The target is a restriction endonuclease from Pseudomonadota, or possibly one domain of it: MKTSIKNRERAFVAQDGRCYYCKCAMWRGHGRKDFCQRHSLTQKQALALRSTAEHLTARCDGGGDAASNIVAACLRCNGGRHQRKGALNPNAFEGFVERRVALGKWHGFDVRRHKLRPV

The starting design is a minibinder of 93 residues: NIFDGLSDKEAKEVAEREAEKLAEKYRSGEITFQEFTSEMIELIMDFLVKANGASSPEEVEVDFGGDYSEEQKKALAFMFRALDKAPDEELAQ

The predicted pose of the binder on its target:
């Protein structure tokens, strides 16, 4: 098993299955169907909430797969952070995502109505 | 999967074209932000499934710093940046 996958699974458990940035519940493995039923999501909507290994320091910036550098983040947040033009450190990105979620401009659906975040 | 059987260059061209079509539909009001986001994420996942030689989203080991070709990296960047561009434009107004 790759070190990044092992540390993603450790982080997922430590984070109670929630994304490091948007704090929404995530699915992993073969759990998409049950996740969709639990949260009243379509299979397509749930794709964004697949758990991924998020590098706090990107590989292109010298980041490795050590436990201290790997957290669990949903596909949308991981890709959104690392594919952006312009660097946001983890704390800045967390704030950016929180604002977009609050405006309904991150996932595009109401994360509270879908019970994806604590009330 | 619309990417099946394509070279890396062909897959990049298709990904960029499909992402731009979705962005145009969103800007014109044909689809909602929820639909735009859902469709774009599905496009991205279909791309990742093909690029990783997987059979389904459940089998993909998502690692954006992994061993992707330059064409694949550019396609992924294009698609994710498209997700940010429309809301960035709206919030700037």
């Amino acid at each position: 098993m790759k070190t990044s996958i092992k540390n993603r699974e450790r982080a997922f458990v430590a984070q109670d299955g929630r994304c490091y940035y948007c704090k929404c519940a995530m699915w992993r493995g073969h759990g998409r169907k049950d996740f969709c039923q639990r949260h009243s999501l379509t299979q397509k909507q749930a794709l964004a909430l697949r758990s991924t290994a998020e590098h706090l320091t990107a590989r292109c910036d010298g980041g490795g797969d050590a436990a201290s550098n790997i957290v669990a983040a949903c596909l949308r947040c991981n890709g959104g952070r690392h594919q952006r033009k312009g660097a946001l450190n983890p704390n800045a990105f967390e704030g950016f995502v929180e604002r977009r979620v609050a405006l309904g401009k991150w996932h595009g659906f109401d994360v509270r109505r879908h019970k994806l975040r604590p009330v | 999967n619309i990417f099946d059987g394509l070279s890396d260059k062909e897959a990049k061209e298709v990904a960029e074209r499909e992402a731009e079509k979705l962005a145009e539909k969103y800007r014109s009001g044909e689809i909602t932000f929820q639909e735009f986001t859902s469709e774009m994420i599905e496009l991205i996942m279909d791309f990742l499934v093909k690029a990783n030689g997987a059979s389904s989203p459940e089998e993909v080991e998502v690692d954006f710093g992994g061993d992707y070709s330059e064409e694949q990296k550019k396609a992924l960047a294009f698609m994710f940046r498209a997700l940010d561009k429309a809301p960035d434009e709206e919030l700037a107004q």

The binder meets the target with two helices and the loop between them. Its second helix lies against the target's K44, L47, A48, K105, H107 and G108. The loop runs past the target's W27, R32, R50 and R59, and the third helix reaches L75, R76, G79, Q83, R84, R100 and K105. The site is rich in arginine and lysine, with nonpolar patches in between. All structures and outcomes here are computed, so each ranking reflects a prediction and no laboratory measurement.

The first variant, F64L in the binder's loop, ranks about level with the starting design. Phenylalanine rests against the target's L75, N78 and G79, and the smaller leucine keeps the first two. The binder's V62 also gains a backbone hydrogen bond to target A53. The aromatic ring appears dispensable, but with no gain the replacement is set aside.

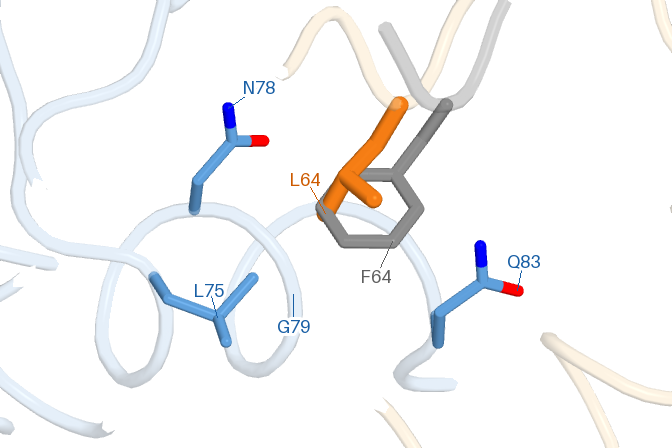
F64L beside target L75, N78, G79 and Q83, with the old side chain in gray, the new one in orange and target residues in blue. The close-ups each come from a single predicted structure, whose polar contacts are dashed; the discussion ignores those that don't recur across predictions.

E42W, in the second helix, has a neutral predicted effect. Glutamate touches the target's K44 and L47 and forms a salt bridge with the lysine. Tryptophan keeps both contacts but cannot pair charges, so either the bridge matters little or the large ring makes up for it.

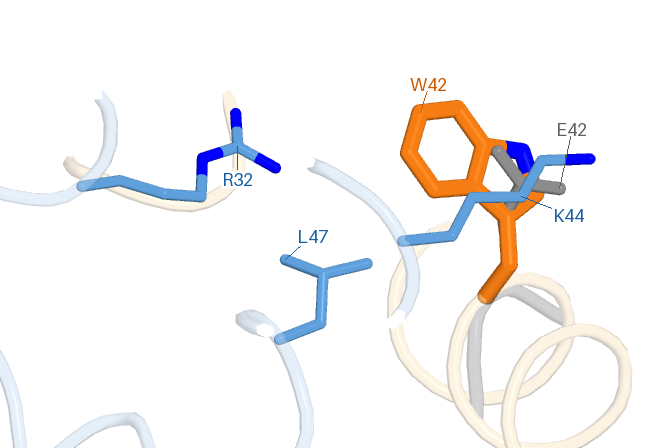
E42W with target R32, K44 and L47.

With V60D in the loop, the design ranks higher. Valine contributes only a backbone hydrogen bond to the target's R50. Aspartate instead sits against target I5 and engages R8 through both a salt bridge and a backbone hydrogen bond, although it also comes near the like-charged E9.

The neighboring contacts rearrange. The binder's E59 and V62 now bond to target R50 through their backbones, and M45 packs against it, while binder D63 loses its salt bridge to target R59. The gain plausibly comes from giving R8 an acidic partner while R50 stays held. V60D is carried forward as the best design so far.

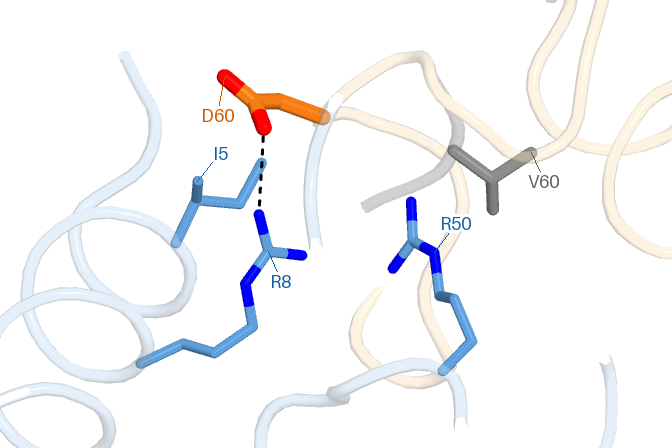
V60D with target I5, R8 and R50, the old binder laid onto the new pose.

T37N, in the second helix, leaves the ranking essentially unchanged. Threonine lies against the target's H107 and G108, whereas asparagine touches only H107. Exchanging one small polar side chain for another seems to matter little here.

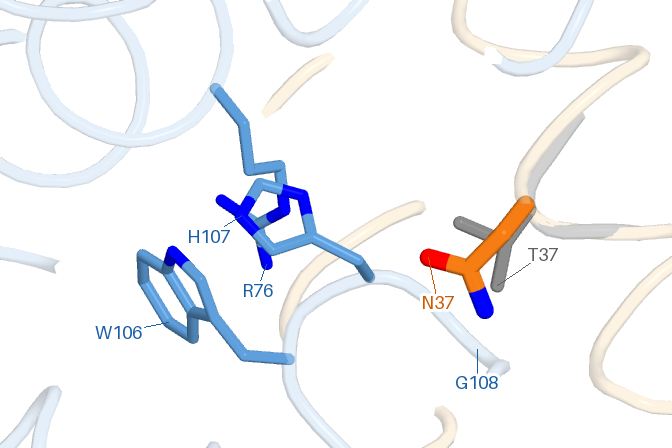
T37N with target R76, W106, H107 and G108.

The predicted effect of K73L, in the third helix, is negligible. Lysine only grazes the target's Q83, and leucine finds no lasting partner. Removing a positive charge might seem useful against a basic target, but this position is probably too peripheral.

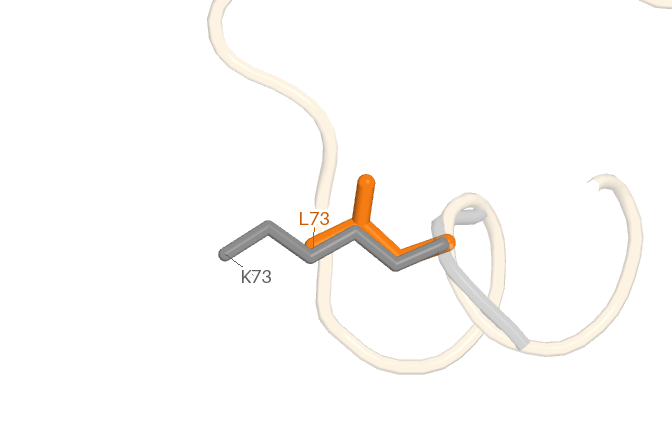
K73L, with no target residue close enough to be drawn.

Q34E, in the second helix, ranks alongside the best design so far. Glutamate preserves glutamine's contact with target G108 and adds a hydrogen bond to target Q45. A new hydrogen bond need not help, perhaps because polar groups give up bonds to water to form it.

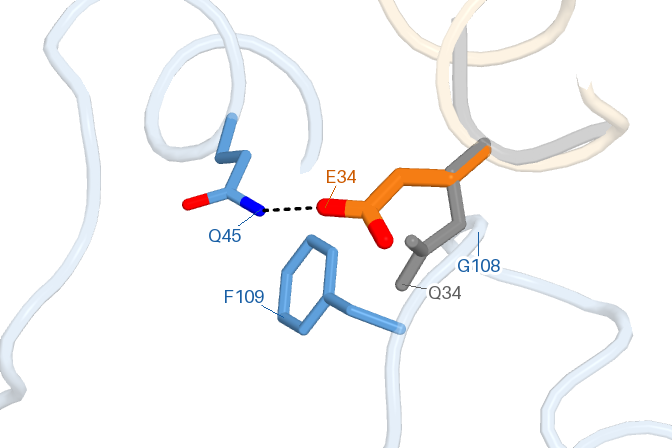
Q34E with target Q45, G108 and F109.

E39T, on the same helix, makes no appreciable difference. The salt bridge from glutamate to the target's K44 becomes a hydrogen bond from threonine. An uncharged polar partner apparently suffices, possibly because the binder's E42 is also available to that lysine.

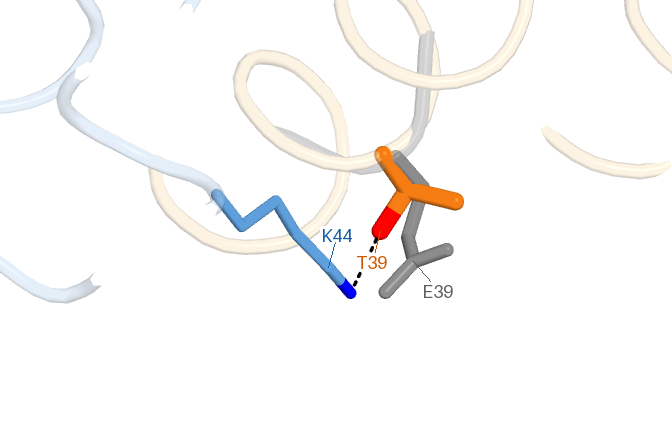
E39T with target K44.

In the loop, D67N neither raises nor lowers the ranking. Aspartate forms a salt bridge with the target's R59, while asparagine, similar in shape but uncharged, merely brushes it. This suggests that the bridge contributes little.

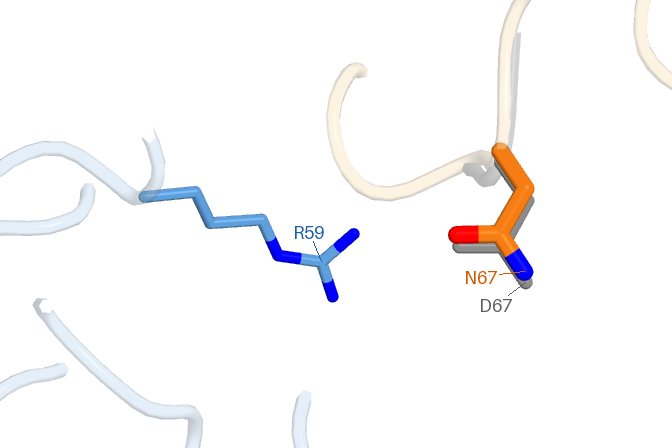
D67N with target R59.

D67E also has a neutral predicted effect. It retains the negative charge on a side chain one carbon longer, yet the bridge to target R59 disappears and no stable contact replaces it. Keeping a charge does not guarantee keeping its pairing.

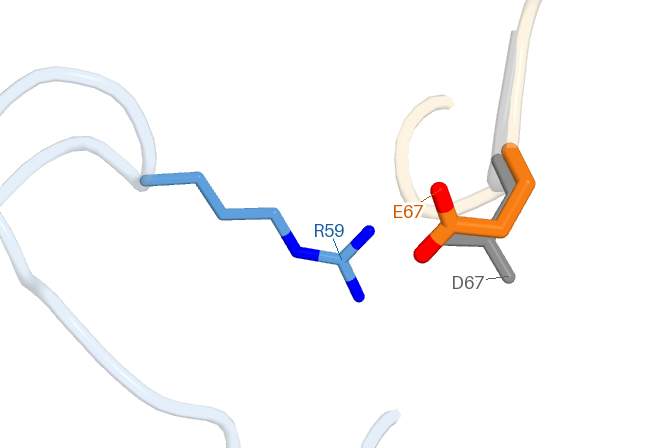
D67E with target R59.

For E90L, in the third helix, the ranking holds steady. Glutamate both packs against the target's K105 and pairs with its charge, and leucine keeps only the packing. Lysine has a long hydrocarbon stem, which may explain why a nonpolar neighbor serves about as well.

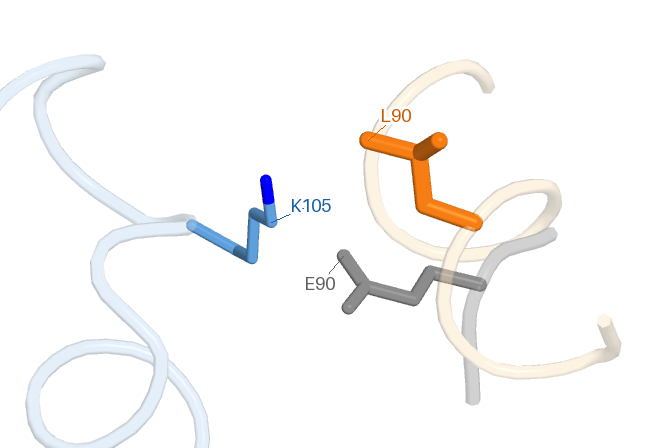
E90L with target K105.

F64Q ranks about the same as the best design so far. In that design, the loop's phenylalanine touches target T52, L75, N78 and G79. Glutamine still packs against L75 and N78 and makes hydrogen bonds to the backbone of L75 and G79. Together with F64L, this suggests that the spot accepts aromatic, aliphatic or polar side chains that reach L75 and N78.

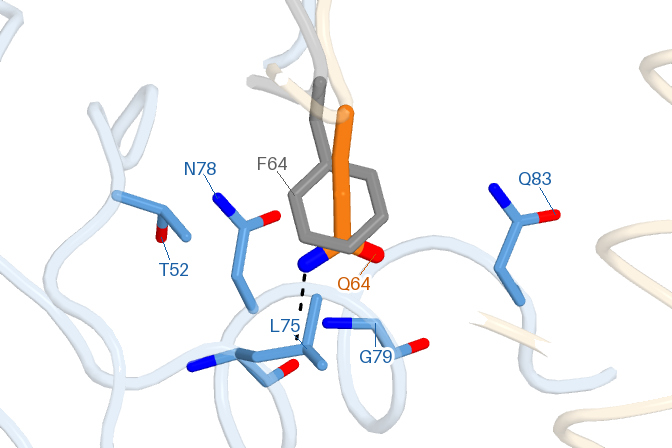
F64Q with target T52, L75, N78, G79 and Q83.

The predicted effect of D67P is neutral. Proline restricts the loop's backbone and gives up the salt bridge to target R59 without forming another steady contact. Three different replacements have now broken this bridge at no evident cost.

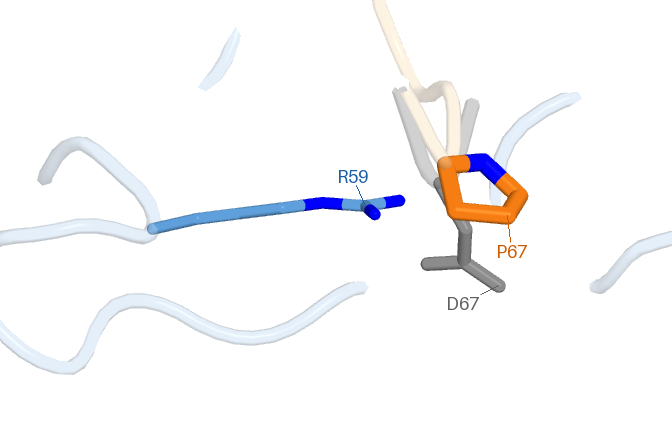
D67P with target R59.

E58R, also in the loop, ranks far lower. Glutamate nestles against the target's W27, G29 and H30 and forms a salt bridge with R32. Arginine loses all of these and makes only glancing contact with target R50. Other loop contacts go too: binder P57 with target L47, V62's backbone bond to target R50, and D63's bridge to target R8.

A long, positive side chain is probably repelled by R32 and fits poorly beside W27, unsettling the loop. This one variant cannot separate charge from size. The binder keeps E58.

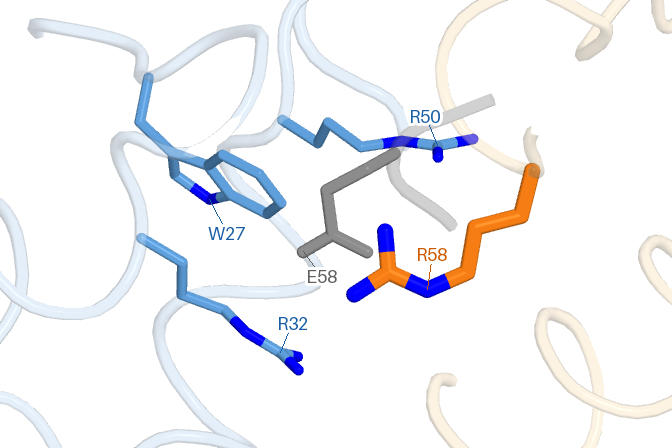
E58R with target W27, R32 and R50, the old binder laid onto the new pose.

L91F, near the end of the third helix, scarcely moves the ranking. Leucine rests on the target's R100 and L103, while phenylalanine makes no consistent contact, and the binder's E90 loses its bridge to target K105. These contacts seem expendable, and the larger side chain buys no extra packing.

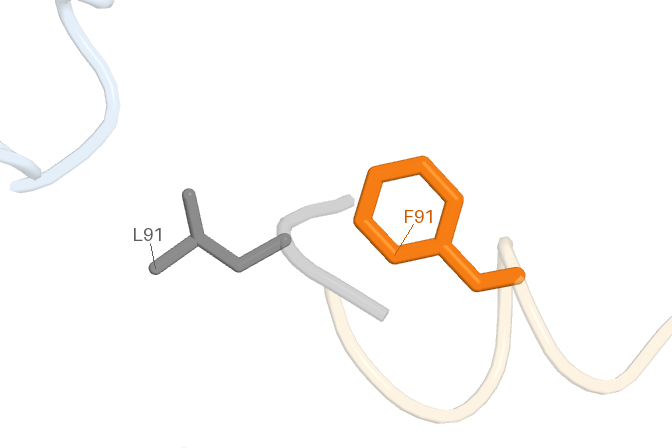
L91F, the old binder laid onto the new pose, with no target residue close enough to be drawn.

With D88E, one turn earlier, the design ranks much as before. Aspartate bridges to both R84 and R100 of the target, and the longer glutamate reaches only R84. The R100 pairing therefore looks unimportant.

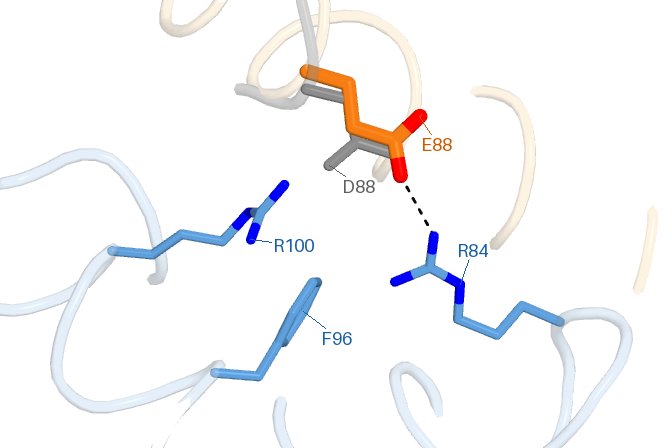
D88E with target R84, F96 and R100.

A77T, also in the third helix, has no clear predicted effect. Alanine makes only slight contact with the target's Q83, whereas threonine forms a hydrogen bond to it. As with Q34E, an added polar contact does not translate into a gain.

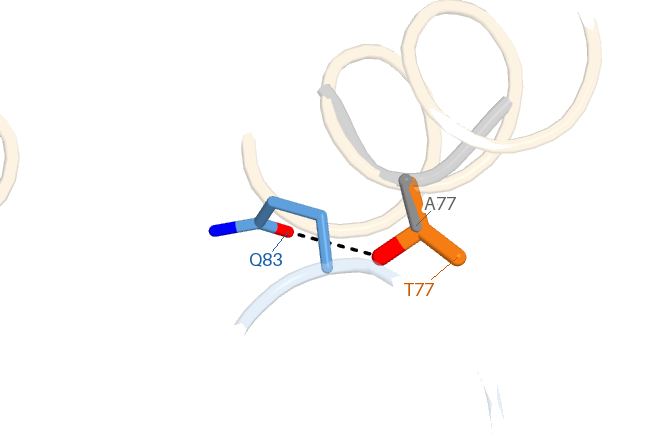
A77T with target Q83.

D63G, in the loop, leaves the ranking about where it is. Aspartate forms salt bridges with target R8 and R50, packs against T52 and A53, and bonds to the backbone of A53. Glycine keeps none of this, and the binder's D60 also loses its backbone bond to R8. The contacts do not explain why such a loss is tolerated.

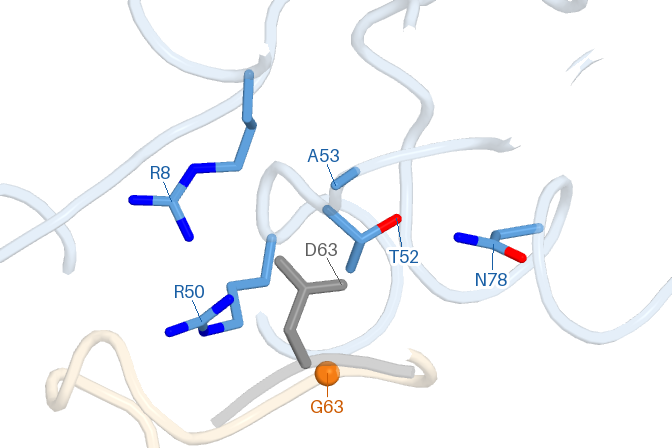
D63G with target R8, R50, T52, A53 and N78.

The predicted effect of P87L, in the third helix, is positive. Proline touches only the target's K105, while leucine extends across R100, K105 and W106. The binder's A77 and R81 gain hydrogen bonds to target Q83, although binder D88 loses both its salt bridges and D63 loses its bridge to target R50.

Leucine likely helps by covering the tryptophan and the nonpolar stems of the two basic residues. It also restores a backbone hydrogen bond donor that proline lacks, which may suit the helix. P87L joins V60D in the best design so far.

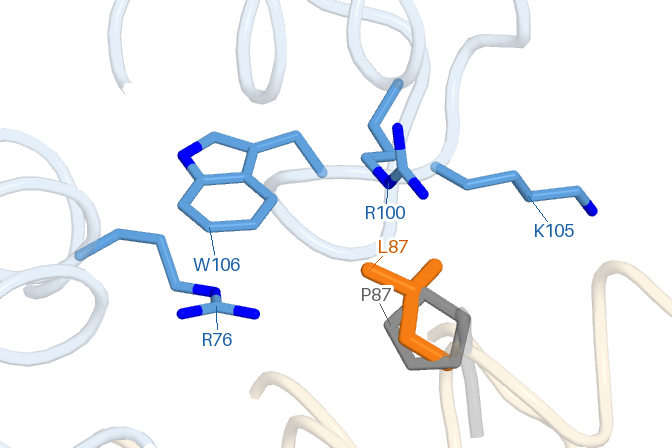
P87L with target R76, R100, K105 and W106.

L83W, one turn away, ranks level with that design. Leucine lies against the target's R76, and tryptophan reaches H107 as well. On the binder's second helix, Q34, E39 and E42 each lose a packing contact while S38 gains one. The added bulk may simply redistribute the packing, and L83 is retained.

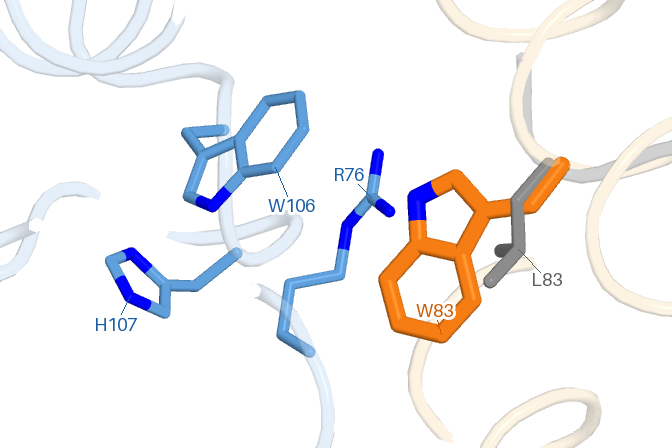
L83W with target R76, W106 and H107.

The best design overall carries V60D and P87L. It ranks far higher than the starting design, and its interface is predicted with confidence: NIFDGLSDKEAKEVAEREAEKLAEKYRSGEITFQEFTSEMIELIMDFLVKANGASSPEEDEVDFGGDYSEEQKKALAFMFRALDKALDEELAQ

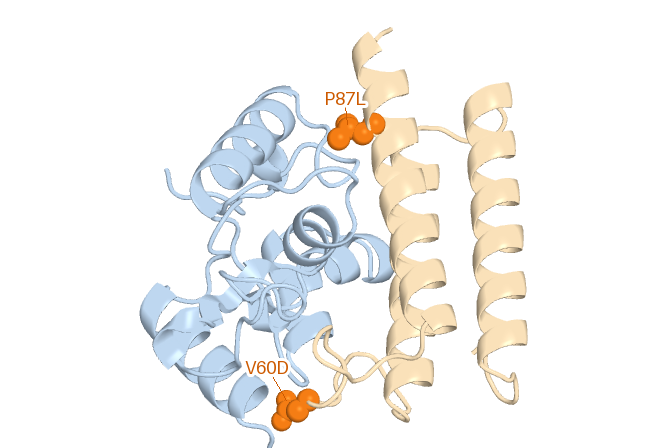
The whole final complex, with the target in pale blue, the binder in pale orange and the side chains that differ from the start as orange spheres.

Against this target, the predictions favor a binder loop with acidic side chains in two particular places: glutamate at 58, beside the target's W27 and R32, and aspartate at 60, facing the target's I5 and R8. Backbone hydrogen bonds from the same loop hold target R50. On the third helix, they favor a nonpolar side chain at 87, with leucine spanning target R100, K105 and W106.

The rest of the modelled interface includes binder F33 against target K105 and G108, I41 and M45 against target L47, F80 against target G79 and Q83, and D84 paired with target R76. None of these is varied, so their importance remains untested. Binder position 64 accepts quite different side chains, and positions 39, 42, 63, 67, 88 and 90 can each lose a salt bridge without a clear penalty.

The clearest thing to avoid is arginine at 58, and by inference other bulky or positive residues there. Extra bulk at 42, 83 or 91 and extra hydrogen bonds at 34 or 77 bring no predicted benefit. Although the site is basic, the predictions reward negative charge only where it is well placed.